User: The target is a phasin protein from an unclassified Tardiphaga, possibly just one domain of it: MSENNSVPHSVPAIATALRQRAAQAAAVQSELAKKVMEINQHWLERIQKDSTEAWQLLFKFGGTPAVGEKIKLCEQWIEGAMQNAADDASYALDSARALGELEMRFFAPADTAETKPSEDAAESRSA

The starting minibinder is: MESEIIEKMRRVIKLMKRFIEDGDPETIKEIKELLVELRKEASDDDFSKPFIVIAEALIKELS

The two are predicted to dock like this:
Amino acid sequence: MSENNSVPHSVPAIATALRQRAAQAAAVQSELAKKVMEINQHWLERIQKDSTEAWQLLFKFGGTPAVGEKIKLCEQWIEGAMQNAADDASYALDSARALGELEMRFFAPADTAETKPSEDAAESRSA
Amino acid sequence: MESEIIEKMRRVIKLMKRFIEDGDPETIKEIKELLVELRKEASDDDFSKPFIVIAEALIKELS
């Protein structure tokens, strides 16, 4: 009677399930925030390194008297820029994949294997 | 596409090499026009700004 499954009198069990769901969502959100910060830090370091190398080339130009050698240095620098662009594209794709995988965990918690549509049924797990 | 900016930089380098060999003053004018185009396209790309500074200094040295 009091523990009847067809009548959802189990308010403490429902509150516990909601707290667990909220904790899981907070954990995934924390992992997402950390990943975004790592990606932002990577791009900041990448931009600063690229800027430093470019201005170091400028200083080499002040110390190199032959114009032909200066032109060769620019050519080499441009070839390096093409390689860096390819690496940047690869990192961006890997980053998008990593963020997508974290978002998928937000909607499909690994602990339950249940799909999202069945979570709203007020049966055993939610009560 | 970022490769268009890089291709313009390569063209500037090629024209500088040509000027060293033949001394044609019209080549310097063509280089300056390319640098104007690069400056307009490079507003968000820090990569092109050092190149433009260097190329303008090289033009003064060649002239």
């Amino acid at each position: 009677m009091s523990e009847n499954n067809s009548v959802p009198h189990s308010v403490p069990a429902i509150a516990t399930a909601l707290r667990q769901r909220a904790a899981q969502a907070a954990a995934v959100q924390s992992e997402l925030a950390k990943k975004v910060m790592e990606i932002n830090q990577h791009w900041l370091e990448r931009i600063q390194k690229d800027s430093t190398e470019a201005w170091q080339l400028l200083f080499k130009f002040g110390g190199t008297p032959a114009v032909g050698e200066k032109i060769k240095l620019c050519e080499q620098w441009i070839e390096g820029a093409m390689q860096n662009a390819a690496d940047d594209a690869s990192y961006a794709l890997d980053s998008a994949r990593a963020l997508g995988e974290l978002e998928m965990r937000f909607f499909a918690p690994a602990d339950t294997a249940e799909t999202k549509p069945s979570e709203d049924a007020a049966e055993s797990r939610s009560a | 596409m970022e490769s268009e900016i890089i291709e313009k930089m390569r063209r500037v380098i090629k024209l500088m090499k040509r000027f060293i060999e033949d001394g044609d003053p019209e080549t310097i004018k063509e280089i300056k026009e390319l640098l104007v185009e690069l400056r307009k396209e490079a507003s968000d790309d820090d990569f092109s700004k050092p190149f433009i500074v260097i190329a303008e200094a090289l033009i003064k040295e060649l002239s």

Model: All structures and effects of edits discussed here come from computational prediction, and none is measured.

User: What does R10Q do in the binder's first helix?

Model: The starting design has no reliable placement on the target, so Arg10 has no known partner. Swapping its positive charge for a neutral amide is computed to be neutral. The mutant is just as hard to place, and the starting design remains the current lead.

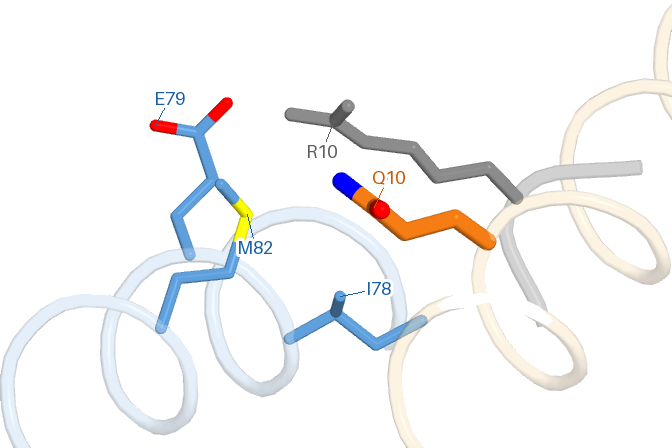
R10Q near target Ile78, Glu79 and Met82, with the old side chain gray, the new one orange and target residues blue. The close-ups each come from a single predicted structure, whose polar contacts are dashed; the text counts only contacts that most of the models share.

User: What about L58E, in the binder's third helix?

Model: Binder Leu58 has no assignable contacts either. The edit is computed to be unfavorable, and the pose stays uncertain. Putting a charge in place of a hydrophobic side chain may remove a surface useful for packing.

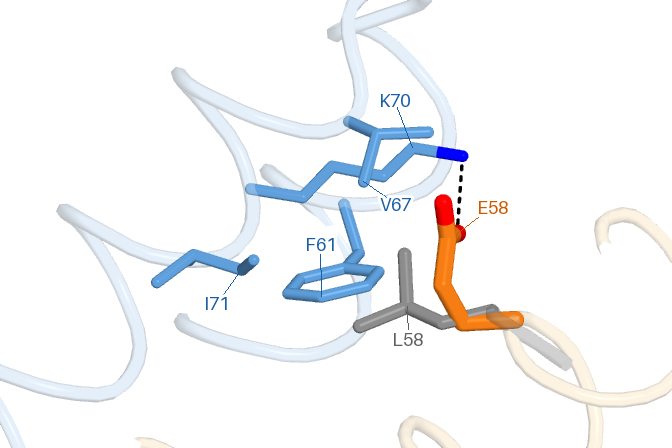
L58E with target Phe61, Val67, Lys70 and Ile71.

User: And V53I, on the same helix?

Model: Binder Val53 also lacks a defined partner. Its replacement, one carbon larger, makes no appreciable computed difference and leaves the pose unresolved.

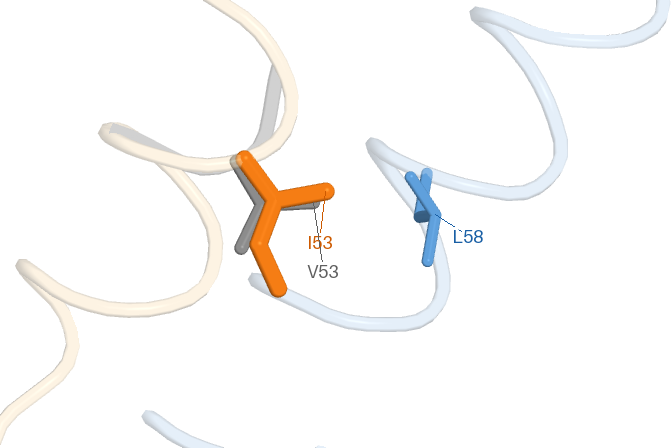
V53I beside target Leu58.

User: How does M9R fare in the first helix?

Model: No contacts can be assigned to binder Met9. Despite the added charge, the mutant is computed to be about level with the current lead, with no trustworthy pose to explain why.

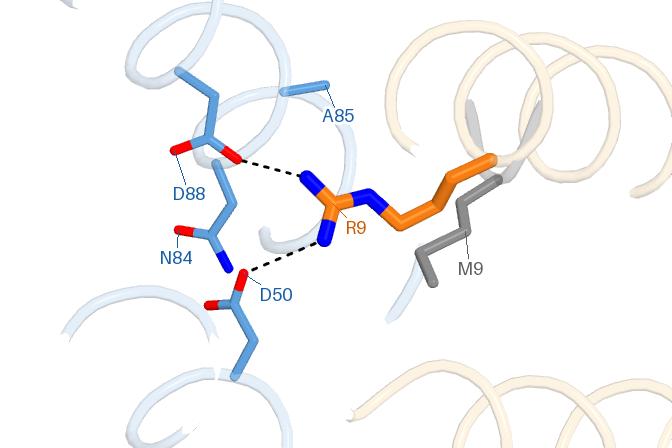
M9R near target Asp50, Asn84, Ala85 and Asp88, with the old binder overlaid on the new pose.

User: What if I13Y and E61D are made together?

Model: Neither binder Ile13 nor Glu61 has an established partner yet. The pair is computed to be unfavorable. The mutant has no dependable pose, and the bulkier ring and the shorter acid cannot be judged separately.

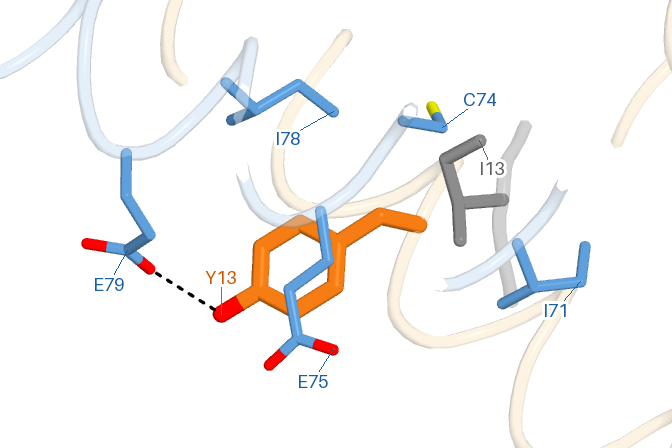
I13Y with target Ile71, Cys74, Glu75, Ile78 and Glu79.

User: How about I6V with I13R?

Model: Both isoleucines lie in the binder's first helix, with contacts unknown. This combination is computed to be unfavorable, and its placement remains unclear. Both edits reduce hydrophobic surface, so either might be responsible.

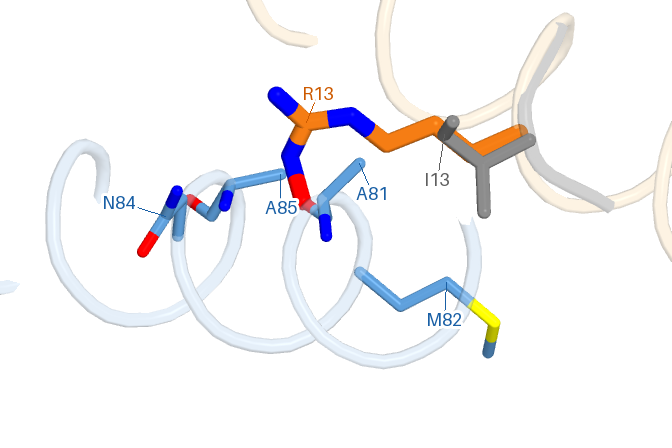
I13R near target Ala81, Met82, Asn84 and Ala85, with the old binder overlaid on the new pose.

User: What happens with L58Y?

Model: Binder Leu58, still without a defined partner, becomes a hydroxyl-bearing aromatic. The computed effect is unfavorable, with no credible pose. Since glutamate also does poorly, the position may prefer leucine's shape and nonpolar character.

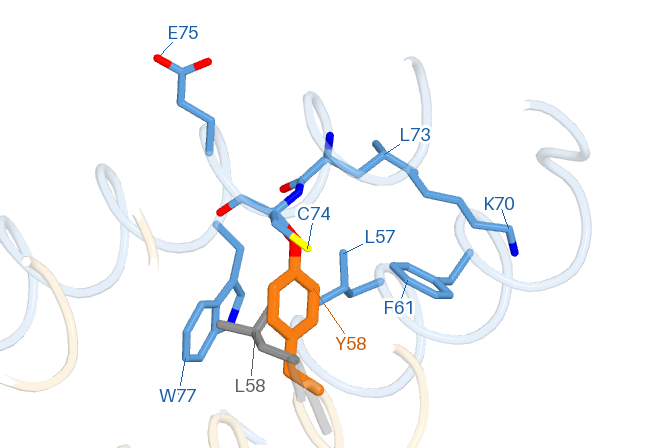
L58Y near target Phe61, Lys70, Cys74 and Trp77, with the old binder overlaid on the new pose.

User: And I13H together with L58W?

Model: These put rings in place of two aliphatic binder residues whose contacts are undetermined. The mutant is computed to be unfavorable and cannot be placed reliably, so the cause is open. The starting design is still the current lead.

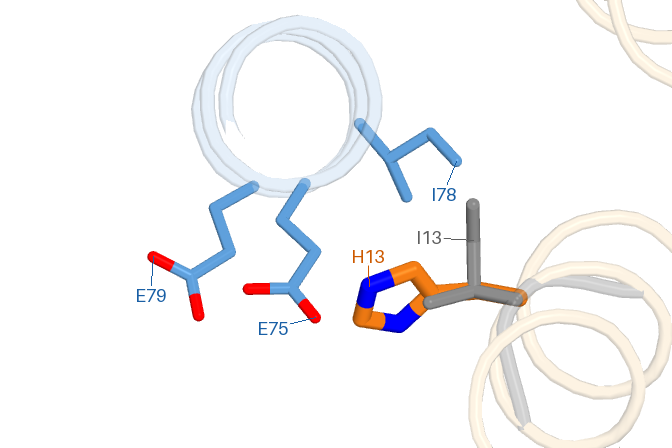
I13H near target Glu75, Ile78 and Glu79, with the old binder overlaid on the new pose.

User: What does I54L do in the third helix?

Model: Binder Ile54 has no identifiable contacts. The edit is computed to be favorable, and this mutant becomes the current lead. A confident pose now appears, with Leu54 nestled against target Leu57, Leu58, Phe61 and Cys74. Leucine branches farther from the backbone than isoleucine, which may suit both the helix and this hydrophobic patch.

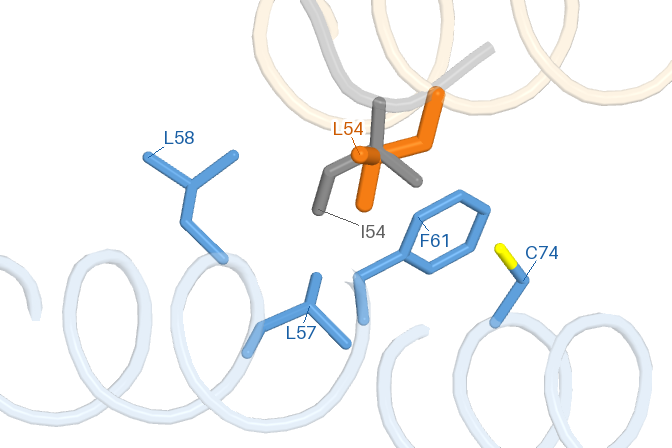
I54L among target Leu57, Leu58, Phe61 and Cys74.

User: What comes of adding F47M and P50L?

Model: At the start of the binder's third helix, Phe47 rests on target Trp77, while Pro50 makes no consistent contact. The pair is computed to be strongly favorable, and both edits enter the current lead.

Met47 still meets Trp77, and Leu50 reaches target Ala54 and Leu58. Binder Ile13 gains target Ile78, while binder Met9, Phe51 and Leu54 lose target Trp77, Cys74 and Leu58, respectively. Leucine may extend the hydrophobic face and regularize the helix, and flexible methionine may fit more easily, but neither edit can be credited alone.

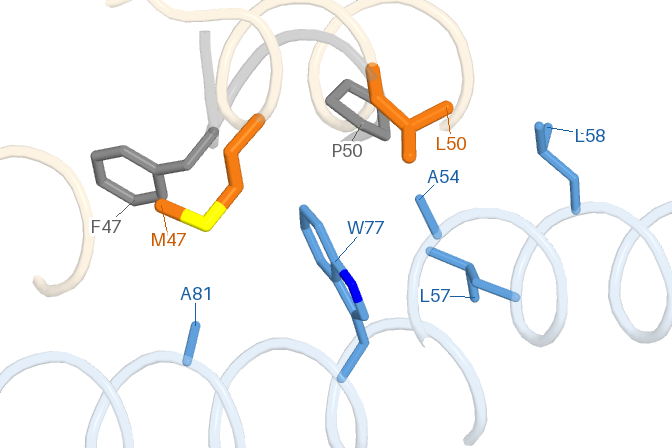
F47M and P50L with target Ala54, Leu57, Leu58, Trp77 and Ala81.

User: What about M1P with I6L?

Model: Binder Met1, on the loose N-terminal end, has no lasting target contact, and Ile6 lies against target Ala81 and Met82. Together the edits are computed to be favorable, and both are carried forward.

Pro1 has no steady partner either, and Leu6 keeps the same two. Binder Glu7 gains target Met82 and binder Met47 gains target Ala81, while binder Arg10 and Leu50 lose target Ile78 and Ala54, respectively. The helices may settle a little differently, though these contacts do not clearly explain the gain.

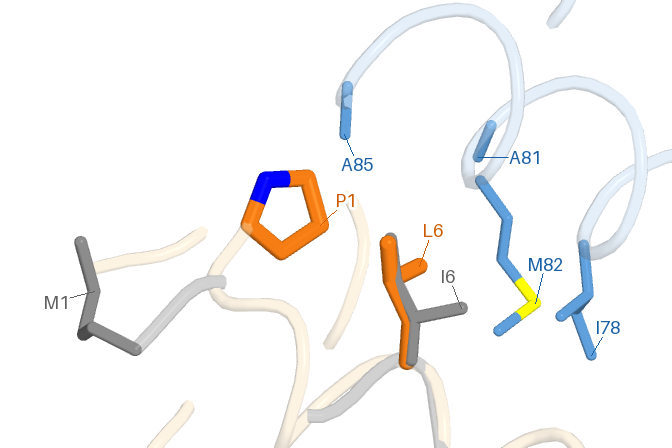
I6L and M1P, with target Ile78, Ala81, Met82 and Ala85.

User: How do M47Y and F51I fare?

Model: Binder Met47 touches target Trp77 and Ala81, and binder Phe51 touches Trp77 and Ile78. The computed outcome is strongly unfavorable. Both new residues hold only Trp77, although binder Ala57 picks up target Phe61. A stiff tyrosine may fit poorly, or isoleucine may leave a gap where the ring was.

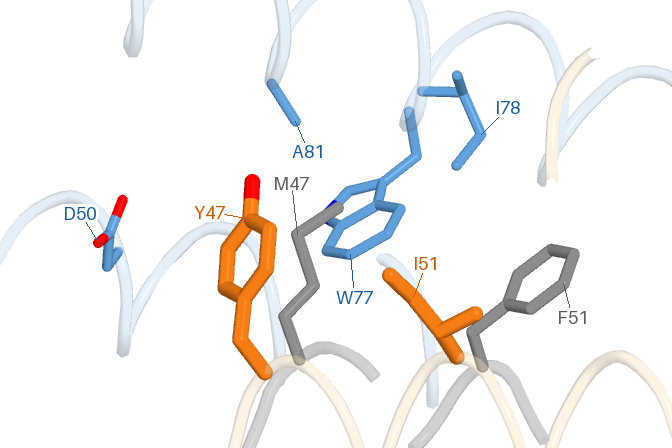
M47Y and F51I with target Asp50, Trp77, Ile78 and Ala81.

User: And M9L by itself?

Model: Binder Met9 leans on target Ile78. Leucine there is computed to be unfavorable, though it keeps that contact. Binder Met47 trades target Ala81 for Ala54, which binder Leu50 also reaches. That suggests a small shift in packing, but the contacts give no clear cause, especially as arginine was neutral here in the starting design.

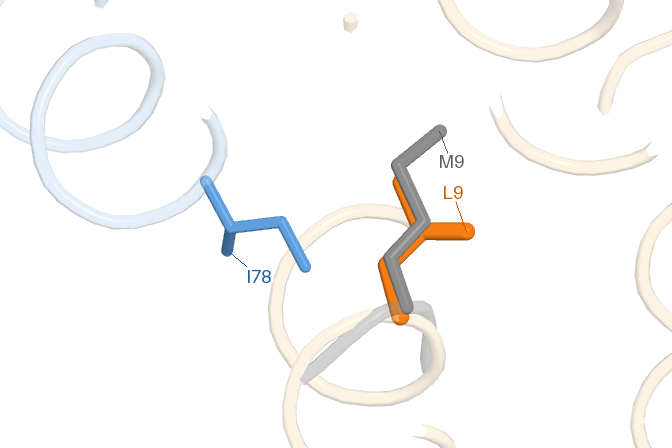
M9L beside target Ile78.

User: What does L50I do?

Model: In the current lead, binder Leu50 contacts target Leu58 and Trp77. The edit is computed to be essentially neutral and is not kept. Ile50 retains only Trp77, but binder Leu54 regains target Leu58 and binder Met47 adds target Ile78, so neighbors may compensate.

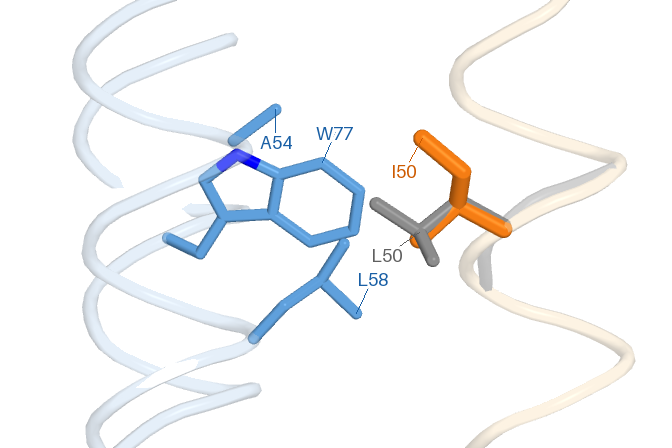
L50I with target Ala54, Leu58 and Trp77.

User: What about I13R combined with L58F?

Model: Binder Ile13 sits against target Cys74 and Glu75, and binder Leu58 against target Phe61, Lys70 and Ile71. This mutant is computed to be strongly unfavorable, and the confident pose disappears. Arginine might be hard to bury, even near a glutamate, or phenylalanine might crowd its site. Both positions are also altered in earlier unfavorable mutants.

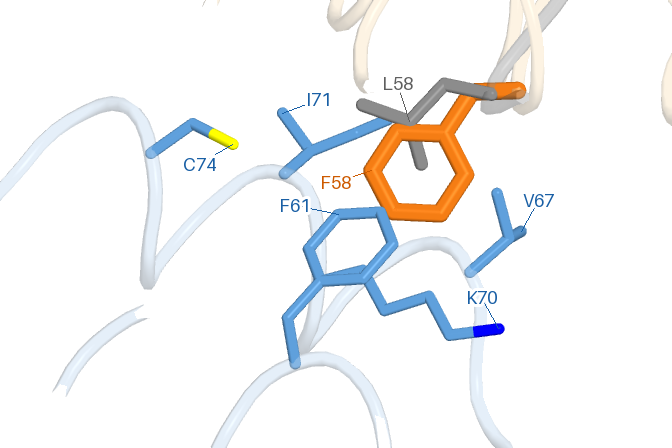
L58F near target Phe61, Val67, Lys70 and Ile71, with the mutant overlaid on the earlier design's pose.

User: And E7R with L58K?

Model: Binder Glu7 touches target Met82, and binder Leu58 has the same three partners. The pair is computed to be strongly unfavorable, again leaving no reliable pose. Lysine would bring a positive charge into a largely hydrophobic site beside target Lys70, a plausible penalty, but the charge reversal at binder position 7 may contribute too.

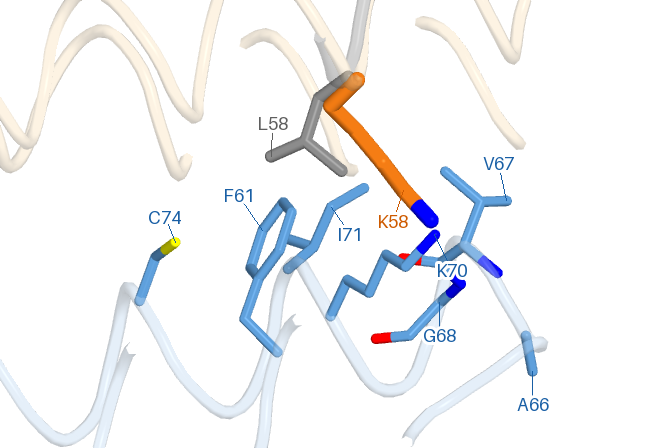
L58K near target Phe61, Val67, Lys70 and Ile71, with the mutant overlaid on the earlier design's pose.

User: Which design comes out best overall?

Model: The one carrying M1P, I6L, F47M, P50L and I54L is computed to be far more favorable than the start, with a confidently predicted interface: PESEILEKMRRVIKLMKRFIEDGDPETIKEIKELLVELRKEASDDDMSKLFIVLAEALIKELS

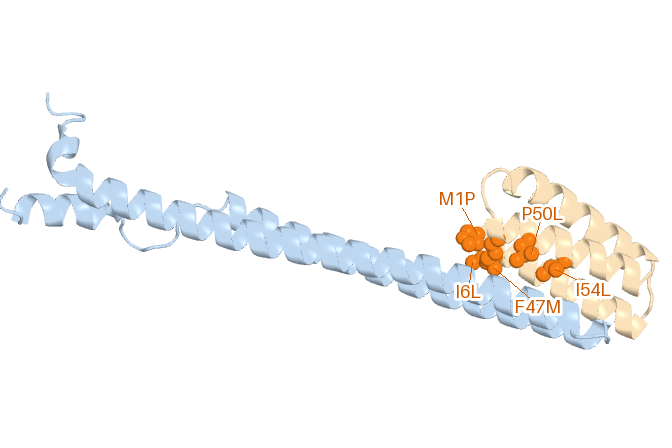
The whole final complex, with the target pale blue, the binder pale orange and side chains that differ from the start as orange spheres.

User: What does this target want from a binder?

Model: The predictions favor two helices presenting a mostly hydrophobic face. On the binder's third helix, Met47, Leu50 and Phe51 gather around target Trp77, with isoleucine also tolerated at 50. Leucine at binder position 54, against target Leu57, Phe61 and Cys74, is the one gain traced to a single edit. Binder Leu58 continues the strip over target Phe61, Lys70 and Ile71.

On the binder's first helix, Leu6 meets target Ala81 and Met82, methionine is preferred to leucine at 9 against target Ile78, Ile13 covers target Cys74, and Met16 and Ile20 meet target Ile71. Charged residues border this face: binder Arg10, Lys17 and Glu61 form modelled salt bridges with target Glu79, Glu75 and Lys70, respectively, though their individual value is not established.

The predictions argue against charged or aromatic residues at binder position 58, and against M47Y combined with F51I. They also discourage arginine, histidine or tyrosine at binder position 13, with less certainty because it never changes alone.